# Reading a nanobody's grip on a helical, acid-rich surface

The surface in question is a patch of helices, rich in glutamate, with basic, apolar and aromatic side chains set among the acids. It belongs to a YlbF-family regulator from Clostridia, and the chain shown may be one domain of it. The binder is a nanobody that covers the patch mainly with CDR2 and CDR3. Every verdict on binding below comes from a computed estimate of the interface, and the structures are modelled too; nothing here is measured.

Target sequence: MDIIEKARELGLMIADSEQMSRLTRAEESMETDERARALMRDYKLLQTEAARALREDGVKPSAKGINERLEEKQREINSYGITKNYIEAKNEFDRLMSTINSVMIYAITGEEPCSTGGCGSCGGCGQHSSQQN

Starting nanobody: QVQLVESGGGLVQAGGSLRLSCTASGRTIDSYANAWFRQAPGKEREFLATVSAVTGRTYYMDSVKGRFTISRDKGKNTVYLQMDSLKPEDTAVYYCTARRRFDFGNDYWGQGTQVTVSS

The two are predicted to dock like this:
């Protein structure tokens, strides 16, 4: 039994999963929808402006207005079906990957994710080694 | 990171054709989604066409559908825009973009190439 071969098999199974299929369709819908592209472009521009304003001691009224516009854009993104569906599909895929990582860590170390700083029903759990970013 | 350089722009008569190239450096863009935009003087930047990172499916705005074709050559790390049946209103600076999968809002942009269509 080859560890590298099993890793490749797992990767192929993930690529064929319903979660990846849903995410791929959602990504294509985002790519081909002008409003979705405009929403994400506008959100990114506002994030950049907000970051710049904070570096310039963001007590100015313009910094407050930028934050309000950013929040409004976030609401638009969360209420537009194509962008909302993408966010939901991405979250579902990330949950699958998190579950896979937890299973692998348990198999490697013998420690349940909750016992190493778990979350949910275990109470106050930290994260396993993949929680960065 | 990824750097994009457009080329192939120029002056062409109405009804003519041009092929724009967008060559990437720094990283391969095999798994990136690619798009073309244009900006005419005094107007906002306009999306034209995209090719999906995963499926290779293409999408075109109605204003260019049937006249423009986006394609990729992975061996040359290059994205193309074939422009046929050009019209004076196609006169603009043309930009290519590349985006990583799942990284909407964080596109890489080229510096653009001028296309001028004379009547």
């Amino acid at each position: 039994m080859d560890i590298i071969e099993k890793a490749r098999e797992l990767g192929l199974m993930i690529a064929d999963s319903e979660q990846m299929s849903r995410l791929t369709r959602a990504e294509e819908s985002m790519e081909t929808d002008e409003r979705a592209r405009a929403l994400m472009r506008d959100y990114k521009l506002l994030q950049t402006e907000a970051a710049r304003a904070l570096r310039e001691d963001g007590v100015k009224p313009s910094a407050k207005g930028i934050n309000e516009r950013l929040e409004e854009k976030q609401r638009e993104i969360n209420s537009y079906g194509i962008t909302k569906n993408y966010i939901e599909a991405k979250n579902e895929f990330d949950r699958l990957m998190s579950t896979i990582n937890s299973v692998m860590i348990y198999a490697i170390t013998g420690e349940e994710p909750c016992s190493t700083g778990g979350c949910g029903s275990c109470g106050g759990c930290g994260q396993h080694s993949s929680q960065q970013n | 990171q990824v750097q994009l350089v457009e080329s192939g722009g120029g002056l062409v008569q109405a009804g003519g054709s041009l092929r724009l190239s967008c060559t990437a450096s720094g990283r391969t863009i095999d798994s990136y989604a690619n798009a073309w935009f244009r900006q005419a003087p005094g107007k906002e930047r306009e999306f034209l066409a995209t090719v999906s990172a995963v499926t290779g499916r293409t999408y075109y705005m109605d204003s260019v559908k049937g006249r423009f074709t986006i394609s990729r050559d992975k061996g040359k790390n290059t994205v193309y825009l074939q422009m046929d049946s050009l019209k004076p209103e196609d006169t603009a600076v043309y930009y290519c973009t590349a985006r990583r999968r799942f990284d909407f809002g964080n596109d890489y942009w080229g510096q653009g190439t001028q296309v001028t269509v004379s009547s």

Numbering runs sequentially along each chain. In the starting model, the binder's Arg57, Arg99 and Arg101 form salt bridges with target glutamates, Phe102 and Phe104 pack between the helices' side chains, and Asn106 bonds to the target's Lys44. Each mutant is compared with the parent sequence, the best design so far.

## 1. p.Ser52Val and p.Thr97Leu

What happens when CDR2 takes p.Ser52Val and CDR3 takes p.Thr97Leu? The pair is computed to be strongly unfavorable, so the parent sequence stays. Ser52 hydrogen-bonds to the target's Glu28, while Thr97 has no steady contact with the target. Valine cannot make that side-chain hydrogen bond, which may contribute, but the mutant has no reliable modelled placement to check.

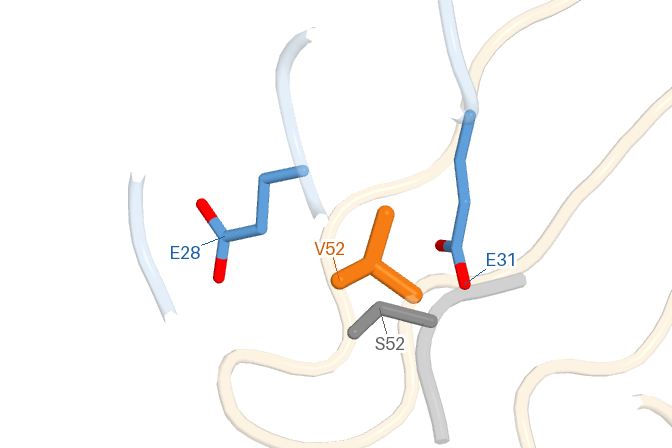
Close-up of p.Ser52Val, with the old side chain in gray, the new one in orange and the target's Glu28 and Glu31 in blue. In every panel, a dashed line is a polar contact in that particular model; the text goes by what most predictions agree on, which may be fewer bonds.

## 2. p.Tyr59Lys and p.Phe102Asp

Can CDR2 accept p.Tyr59Lys while CDR3 accepts p.Phe102Asp? Together they are computed to be strongly unfavorable, and the parent sequence is kept. Tyr59 packs against the target's Thr32. Phe102 packs among target Leu23, Glu27 and Lys90, and its backbone hydrogen-bonds to Glu27. Aspartate swaps an aromatic ring for a negative charge near an acid, a plausible source of trouble, though the new contacts cannot be read with confidence.

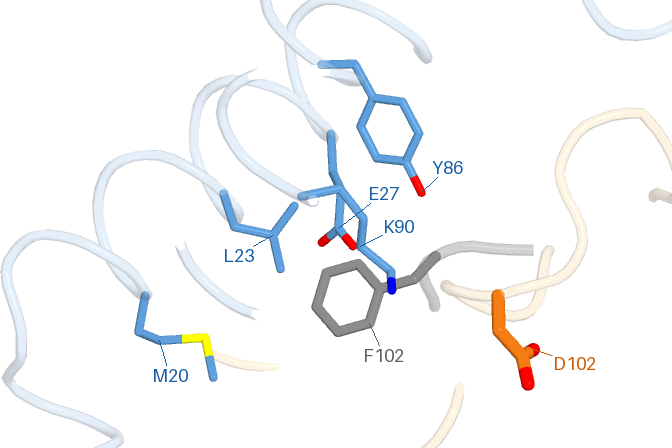
Close-up of p.Phe102Asp beside the target's Met20, Leu23, Glu27, Tyr86 and Lys90.

## 3. p.Gly105Leu and p.Asn106Ala

Within CDR3, what do p.Gly105Leu and p.Asn106Ala do side by side? This mutant is computed to be strongly unfavorable and is not carried forward. Gly105 only grazes the target's Met40 and Lys44, whereas Asn106 hydrogen-bonds to Lys44 and packs against it. Alanine has no polar side-chain group to replace that bond, which may matter; leucine's own effect stays hidden, since the modelled pose is unreliable.

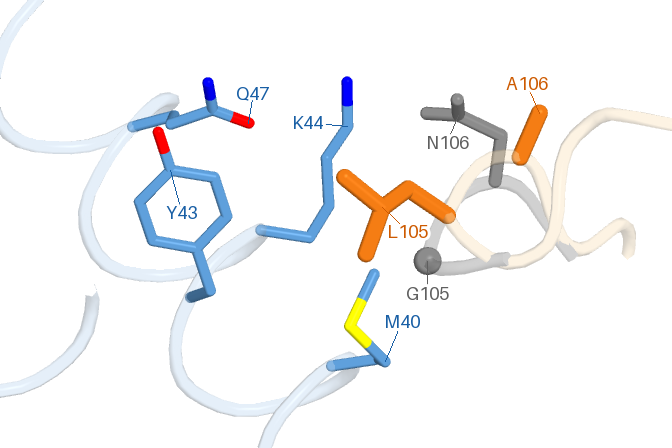
Close-up of p.Gly105Leu and p.Asn106Ala, laid onto the earlier design's pose, near the target's Met40, Tyr43, Lys44 and Gln47.

## 4. p.Val54Asn and p.Phe102Leu

If Phe102 becomes another apolar residue, p.Phe102Leu, while CDR2 takes p.Val54Asn, does the interface hold? The combination is computed to be strongly unfavorable, leaving the parent sequence in place. Val54 packs on the target's Thr24, and Phe102 on Leu23, Glu27 and Lys90. Leucine keeps the apolar character but not the aromatic ring, so the ring may be what counts. With no dependable pose, asparagine's share cannot be separated.

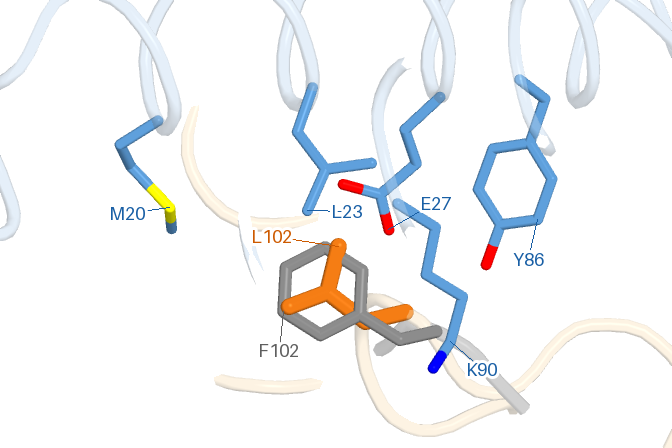
Close-up of p.Phe102Leu beside the target's Met20, Leu23, Glu27, Tyr86 and Lys90.

## 5. p.Arg57Leu and p.Asn106Arg

What if CDR2 gives up a positive charge through p.Arg57Leu and CDR3 gains one through p.Asn106Arg? The exchange is computed to be strongly unfavorable, and the parent sequence remains. Arg57 forms a salt bridge with the target's Glu28, and Asn106 bonds to Lys44. Both changes look poorly matched in charge: leucine cannot pair with the acid, and arginine would probably repel the lysine. The model does not place this mutant confidently enough to confirm either.

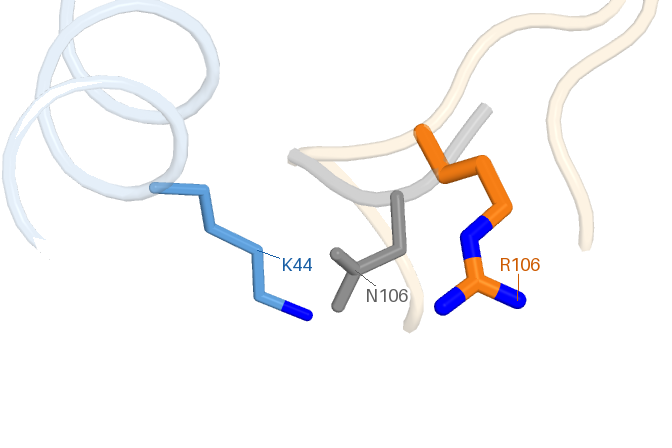
Close-up of p.Asn106Arg beside the target's Lys44.

## 6. p.Val54His and p.Arg99Lys

Is one positive charge as good as another when CDR3 takes p.Arg99Lys, with p.Val54His in CDR2? The mutant is computed to be unfavorable, so neither substitution is kept. Yet His54 still packs on the target's Thr24, and Lys99 keeps the salt bridges with Glu27 and Glu31 while also packing on Glu31. These contacts do not explain the result.

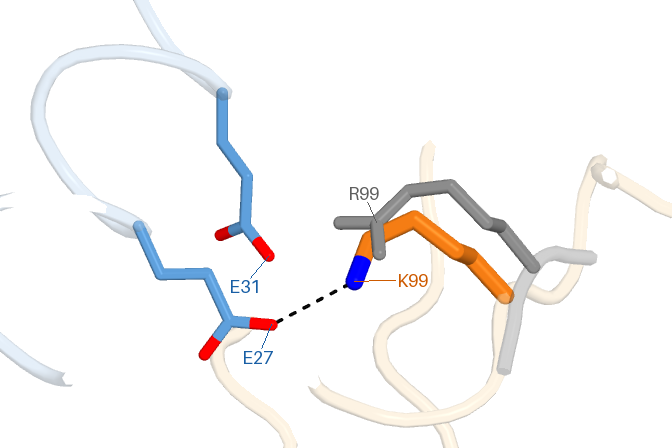
Close-up of p.Arg99Lys beside the target's Glu27 and Glu31.

## 7. p.Ser52Arg and p.Arg99Tyr

Can a new arginine in CDR2, p.Ser52Arg, make up for one removed from CDR3 by p.Arg99Tyr? The pair is computed to be unfavorable, and the parent sequence stands. Ser52 hydrogen-bonds to the target's Glu28; Arg99 forms salt bridges with Glu27 and Glu31. Tyrosine carries no charge to answer those acids, which may outweigh whatever Arg52 offers, but the mutant's contacts are too uncertain to tell.

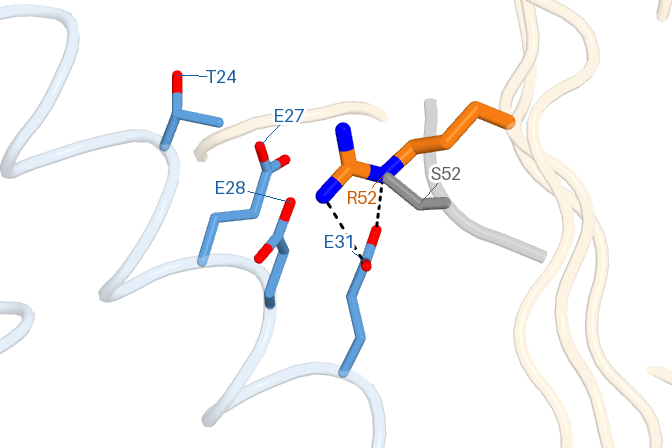
Close-up of p.Ser52Arg near the target's Thr24, Glu27, Glu28 and Glu31.

## 8. p.Val54Ile and p.Arg57Glu

How does CDR2 fare with a modest enlargement, p.Val54Ile, and a reversed charge, p.Arg57Glu? The two are computed to be strongly unfavorable, and the parent sequence is unchanged. Val54 packs on the target's Thr24, while Arg57 forms a salt bridge with Glu28. Glutamate facing glutamate should repel, which is the likelier problem, although no trustworthy pose shows it and isoleucine was not tested alone.

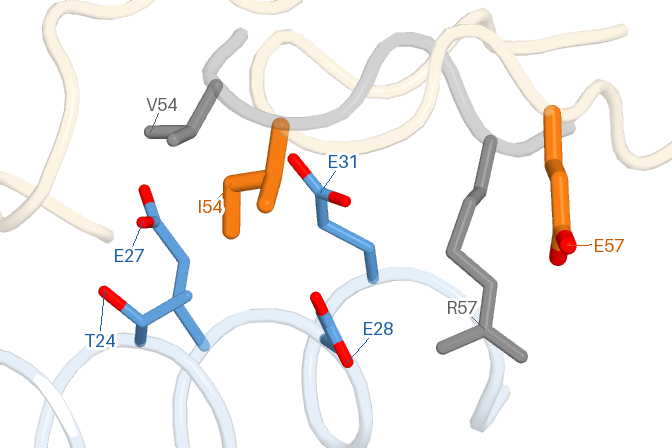
Close-up of p.Val54Ile and p.Arg57Glu near the target's Thr24, Glu27, Glu28 and Glu31.

## 9. p.Arg99Tyr and p.Phe104Tyr

What does CDR3 make of two tyrosines, p.Arg99Tyr and p.Phe104Tyr? This mutant is computed to be strongly unfavorable and is set aside. Arg99 forms salt bridges with the target's Glu27 and Glu31; Phe104 packs among Glu27, Met30, Glu31, Met40 and Tyr86. The first substitution removes a charge, and the second adds a polar hydroxyl to a largely apolar setting. Either could hurt, and the model gives no clear view of which does.

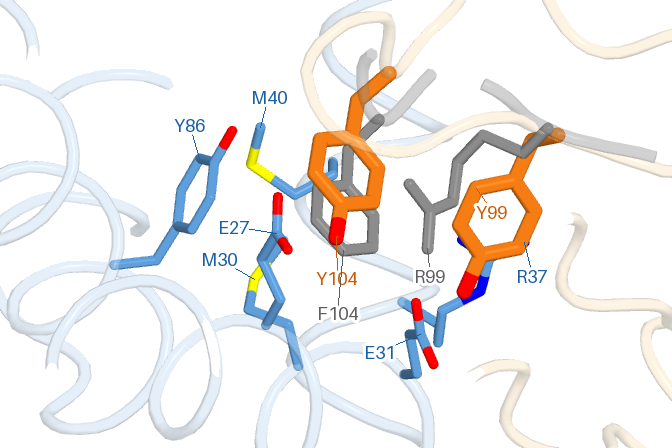
Close-up of p.Arg99Tyr and p.Phe104Tyr near the target's Glu27, Met30, Glu31, Arg37, Met40 and Tyr86.

## 10. p.Val54Gly and p.Gly105Met

What follows from trimming CDR2 with p.Val54Gly while extending CDR3 with p.Gly105Met? Together they are computed to be favorable, and both enter the parent sequence. Gly54 gives up the packing on the target's Thr24, keeping only a light touch there and on Glu27. Met105, by contrast, packs on Met40, Tyr43 and Lys44, and Arg99 now packs on Glu31. The larger apolar side chain probably helps, but the pair was not split.

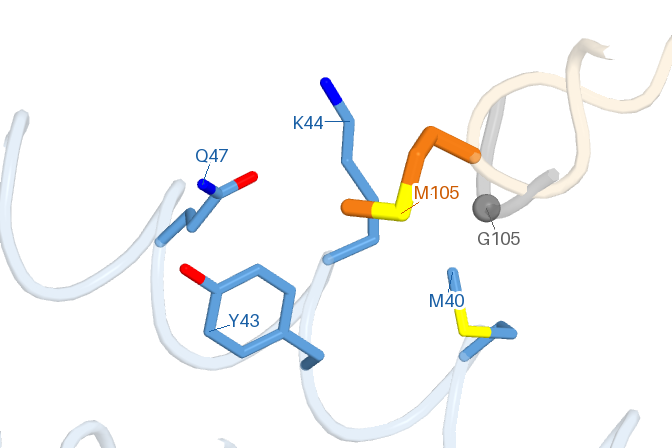
Close-up of p.Gly105Met beside the target's Met40, Tyr43, Lys44 and Gln47.

## 11. p.Thr97Leu and p.Asp107Glu

In CDR3, do p.Thr97Leu and the slightly longer acid of p.Asp107Glu change anything? They are computed to be neutral, about level with the parent sequence, which stays as it was. Residue 97 lacks steady target contact before and after. Asp107 has none either, and Glu107 just reaches the target's Arg37. So loose a contact fits a result with little change.

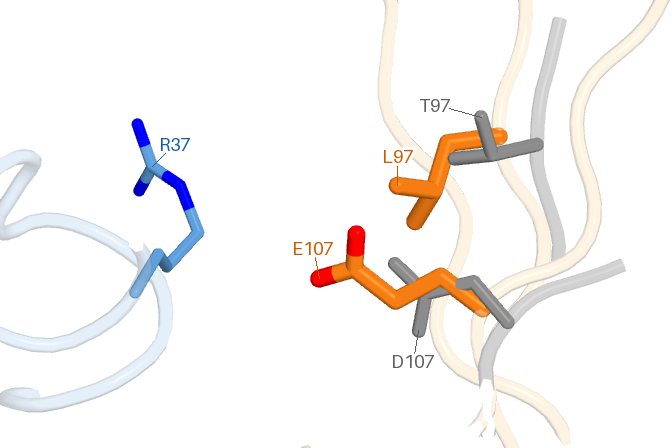
Close-up of p.Thr97Leu and p.Asp107Glu near the target's Arg37.

## 12. p.Ala53Gly and p.Asp107Glu

How does p.Asp107Glu behave when its partner is p.Ala53Gly in CDR2? The pair is computed to be favorable, and both substitutions join the parent sequence. Something is lost: the backbone hydrogen bond from residue 53 to the target's Glu31 gives way to a light touch, and Arg99 no longer packs on Glu31. In return, Glu107 forms a salt bridge with Arg37. That pairing of opposite charges may account for the gain, though glycine's part is unresolved.

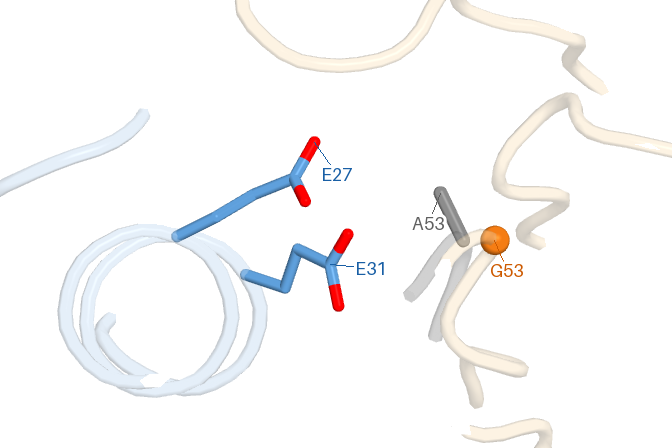
Close-up of p.Ala53Gly near the target's Glu27 and Glu31.

## 13. p.Phe104Leu and p.Met105Gly

What if CDR3 slims down at neighboring positions, with p.Phe104Leu and p.Met105Gly? The mutant is computed to be strongly unfavorable, and the parent sequence keeps Phe104 and Met105. Leu104 still packs on the target's Met30, Met40 and Tyr86 but no longer on Glu27 or Glu31. Gly105 merely brushes Met40, Arg41 and Lys44. New packing by Phe47 on Glu34 and Arg99 on Glu31 does not compensate. Lost apolar bulk is the likely cause, shared in unknown proportion.

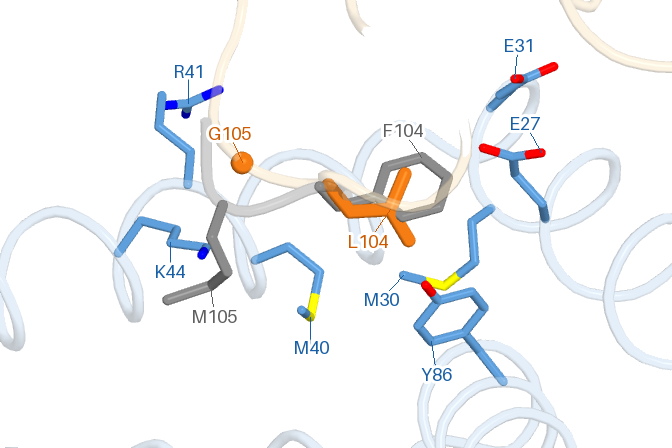
Close-up of p.Phe104Leu and p.Met105Gly near the target's Glu27, Met30, Glu31, Met40, Arg41, Lys44 and Tyr86.

## 14. p.Ser52Val and p.Tyr59Asn

Does CDR2 gain or lose when p.Ser52Val comes with p.Tyr59Asn? The pair is computed to be favorable, and both are carried forward. On paper, much is given up: the hydrogen bond from Ser52 to the target's Glu31, Tyr59's packing on Thr32, Thr55's contacts with Glu28 and Arg101's hydrogen bond to Thr24. Meanwhile Arg57 gains a salt bridge with Glu27, and framework residues Phe37 and Phe47 pack on Arg37 and Thr32. The added charge pairing may help tip the balance.

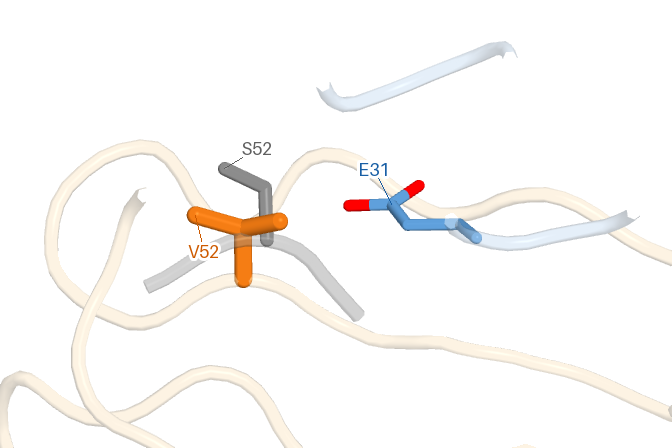
Close-up of p.Ser52Val near the target's Glu31, with the old binder laid onto the new pose.

## 15. p.Asn59Tyr and p.Asn106Ser

What happens if p.Asn59Tyr restores the original CDR2 tyrosine while CDR3 takes p.Asn106Ser? This mutant is computed to be strongly unfavorable, so Asn59 and Asn106 remain in the parent sequence. Tyr59 packs on the target's Thr32 again, Val52 packs on Glu28 and Glu31, and Arg101 regains its bond to Thr24. But Arg57 loses salt bridges with Glu27 and Glu31, Phe47 leaves Thr32, and Ser106 only skims Lys44. Weaker charge pairing may outweigh the added packing.

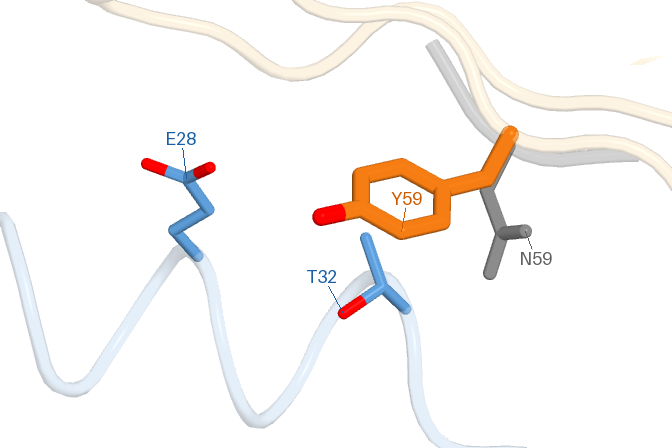
Close-up of p.Asn59Tyr near the target's Glu28 and Thr32, with the old binder laid onto the new pose.

## 16. p.Arg99Ser and p.Phe104Leu

Can CDR3 manage with p.Arg99Ser and p.Phe104Leu at once? The pair is computed to be strongly unfavorable, and the parent sequence is retained. Arg99 forms salt bridges with the target's Glu27 and Glu31, despite lying near the like-charged Arg37. Phe104 packs among Glu27, Met30, Glu31, Arg37, Met40 and Tyr86. Serine removes the charge and leucine the ring, so both losses may count, but the mutant's pose is too doubtful to apportion them.

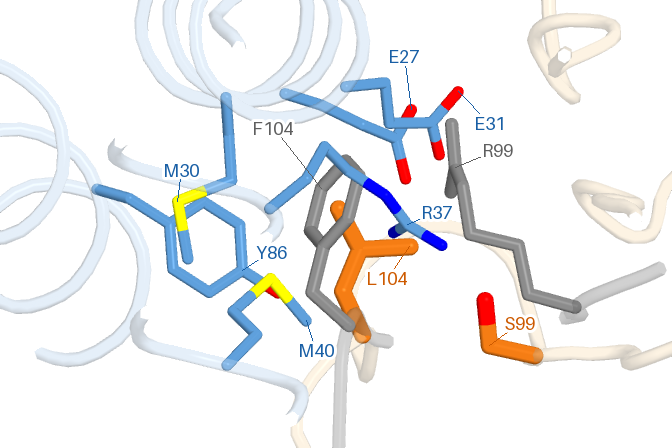
Close-up of p.Arg99Ser and p.Phe104Leu near the target's Glu27, Met30, Glu31, Arg37, Met40 and Tyr86.

## What this target wants from a binder

The best design overall is the parent sequence carrying p.Ser52Val, p.Ala53Gly, p.Val54Gly, p.Tyr59Asn, p.Gly105Met and p.Asp107Glu. Against the starting nanobody it is computed to be strongly favorable, with moderate confidence in the modelled interface.

Final nanobody: QVQLVESGGGLVQAGGSLRLSCTASGRTIDSYANAWFRQAPGKEREFLATVVGGTGRTNYMDSVKGRFTISRDKGKNTVYLQMDSLKPEDTAVYYCTARRRFDFMNEYWGQGTQVTVSS

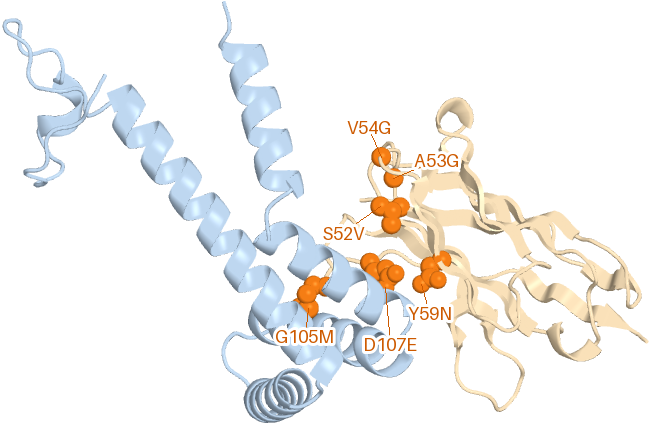
The whole final complex, with the target in pale blue, the binder in pale orange and the side chains that differ from the start as orange spheres.

The predictions favor positive charge facing the target's glutamates. Arg57 and Arg99 are best left as arginine: every replacement tried, even lysine at 99, came out unfavorable, though always alongside another change. Arg101 pairs with Glu27 and was never varied.

Positions 102 and 104 favor phenylalanine. Leucine at either, aspartate at 102 and tyrosine at 104 all appeared in unfavorable mutants. Next to them, methionine at 105 looks useful against Met40, Tyr43 and Lys44, but leucine there failed in company with a change at 106, so apolar bulk alone may not be enough.

Near the target's basic residues, the needs change. Asparagine suits position 106 beside Lys44, where alanine, arginine and serine all sat in strongly unfavorable pairs. Glutamate suits 107 when it reaches Arg37 to form a salt bridge; a mere touch came out neutral.

CDR2 asks for more caution. Glycine at 53 and 54 and asparagine at 59 came in with favorable pairs, so close packing there seems dispensable. Valine at 52 was unfavorable in one pairing and favorable in another, so its value depends on its surroundings. Above all, avoid placing acids against the glutamates, extra positive charge beside Lys44, or smaller side chains where the phenylalanines pack.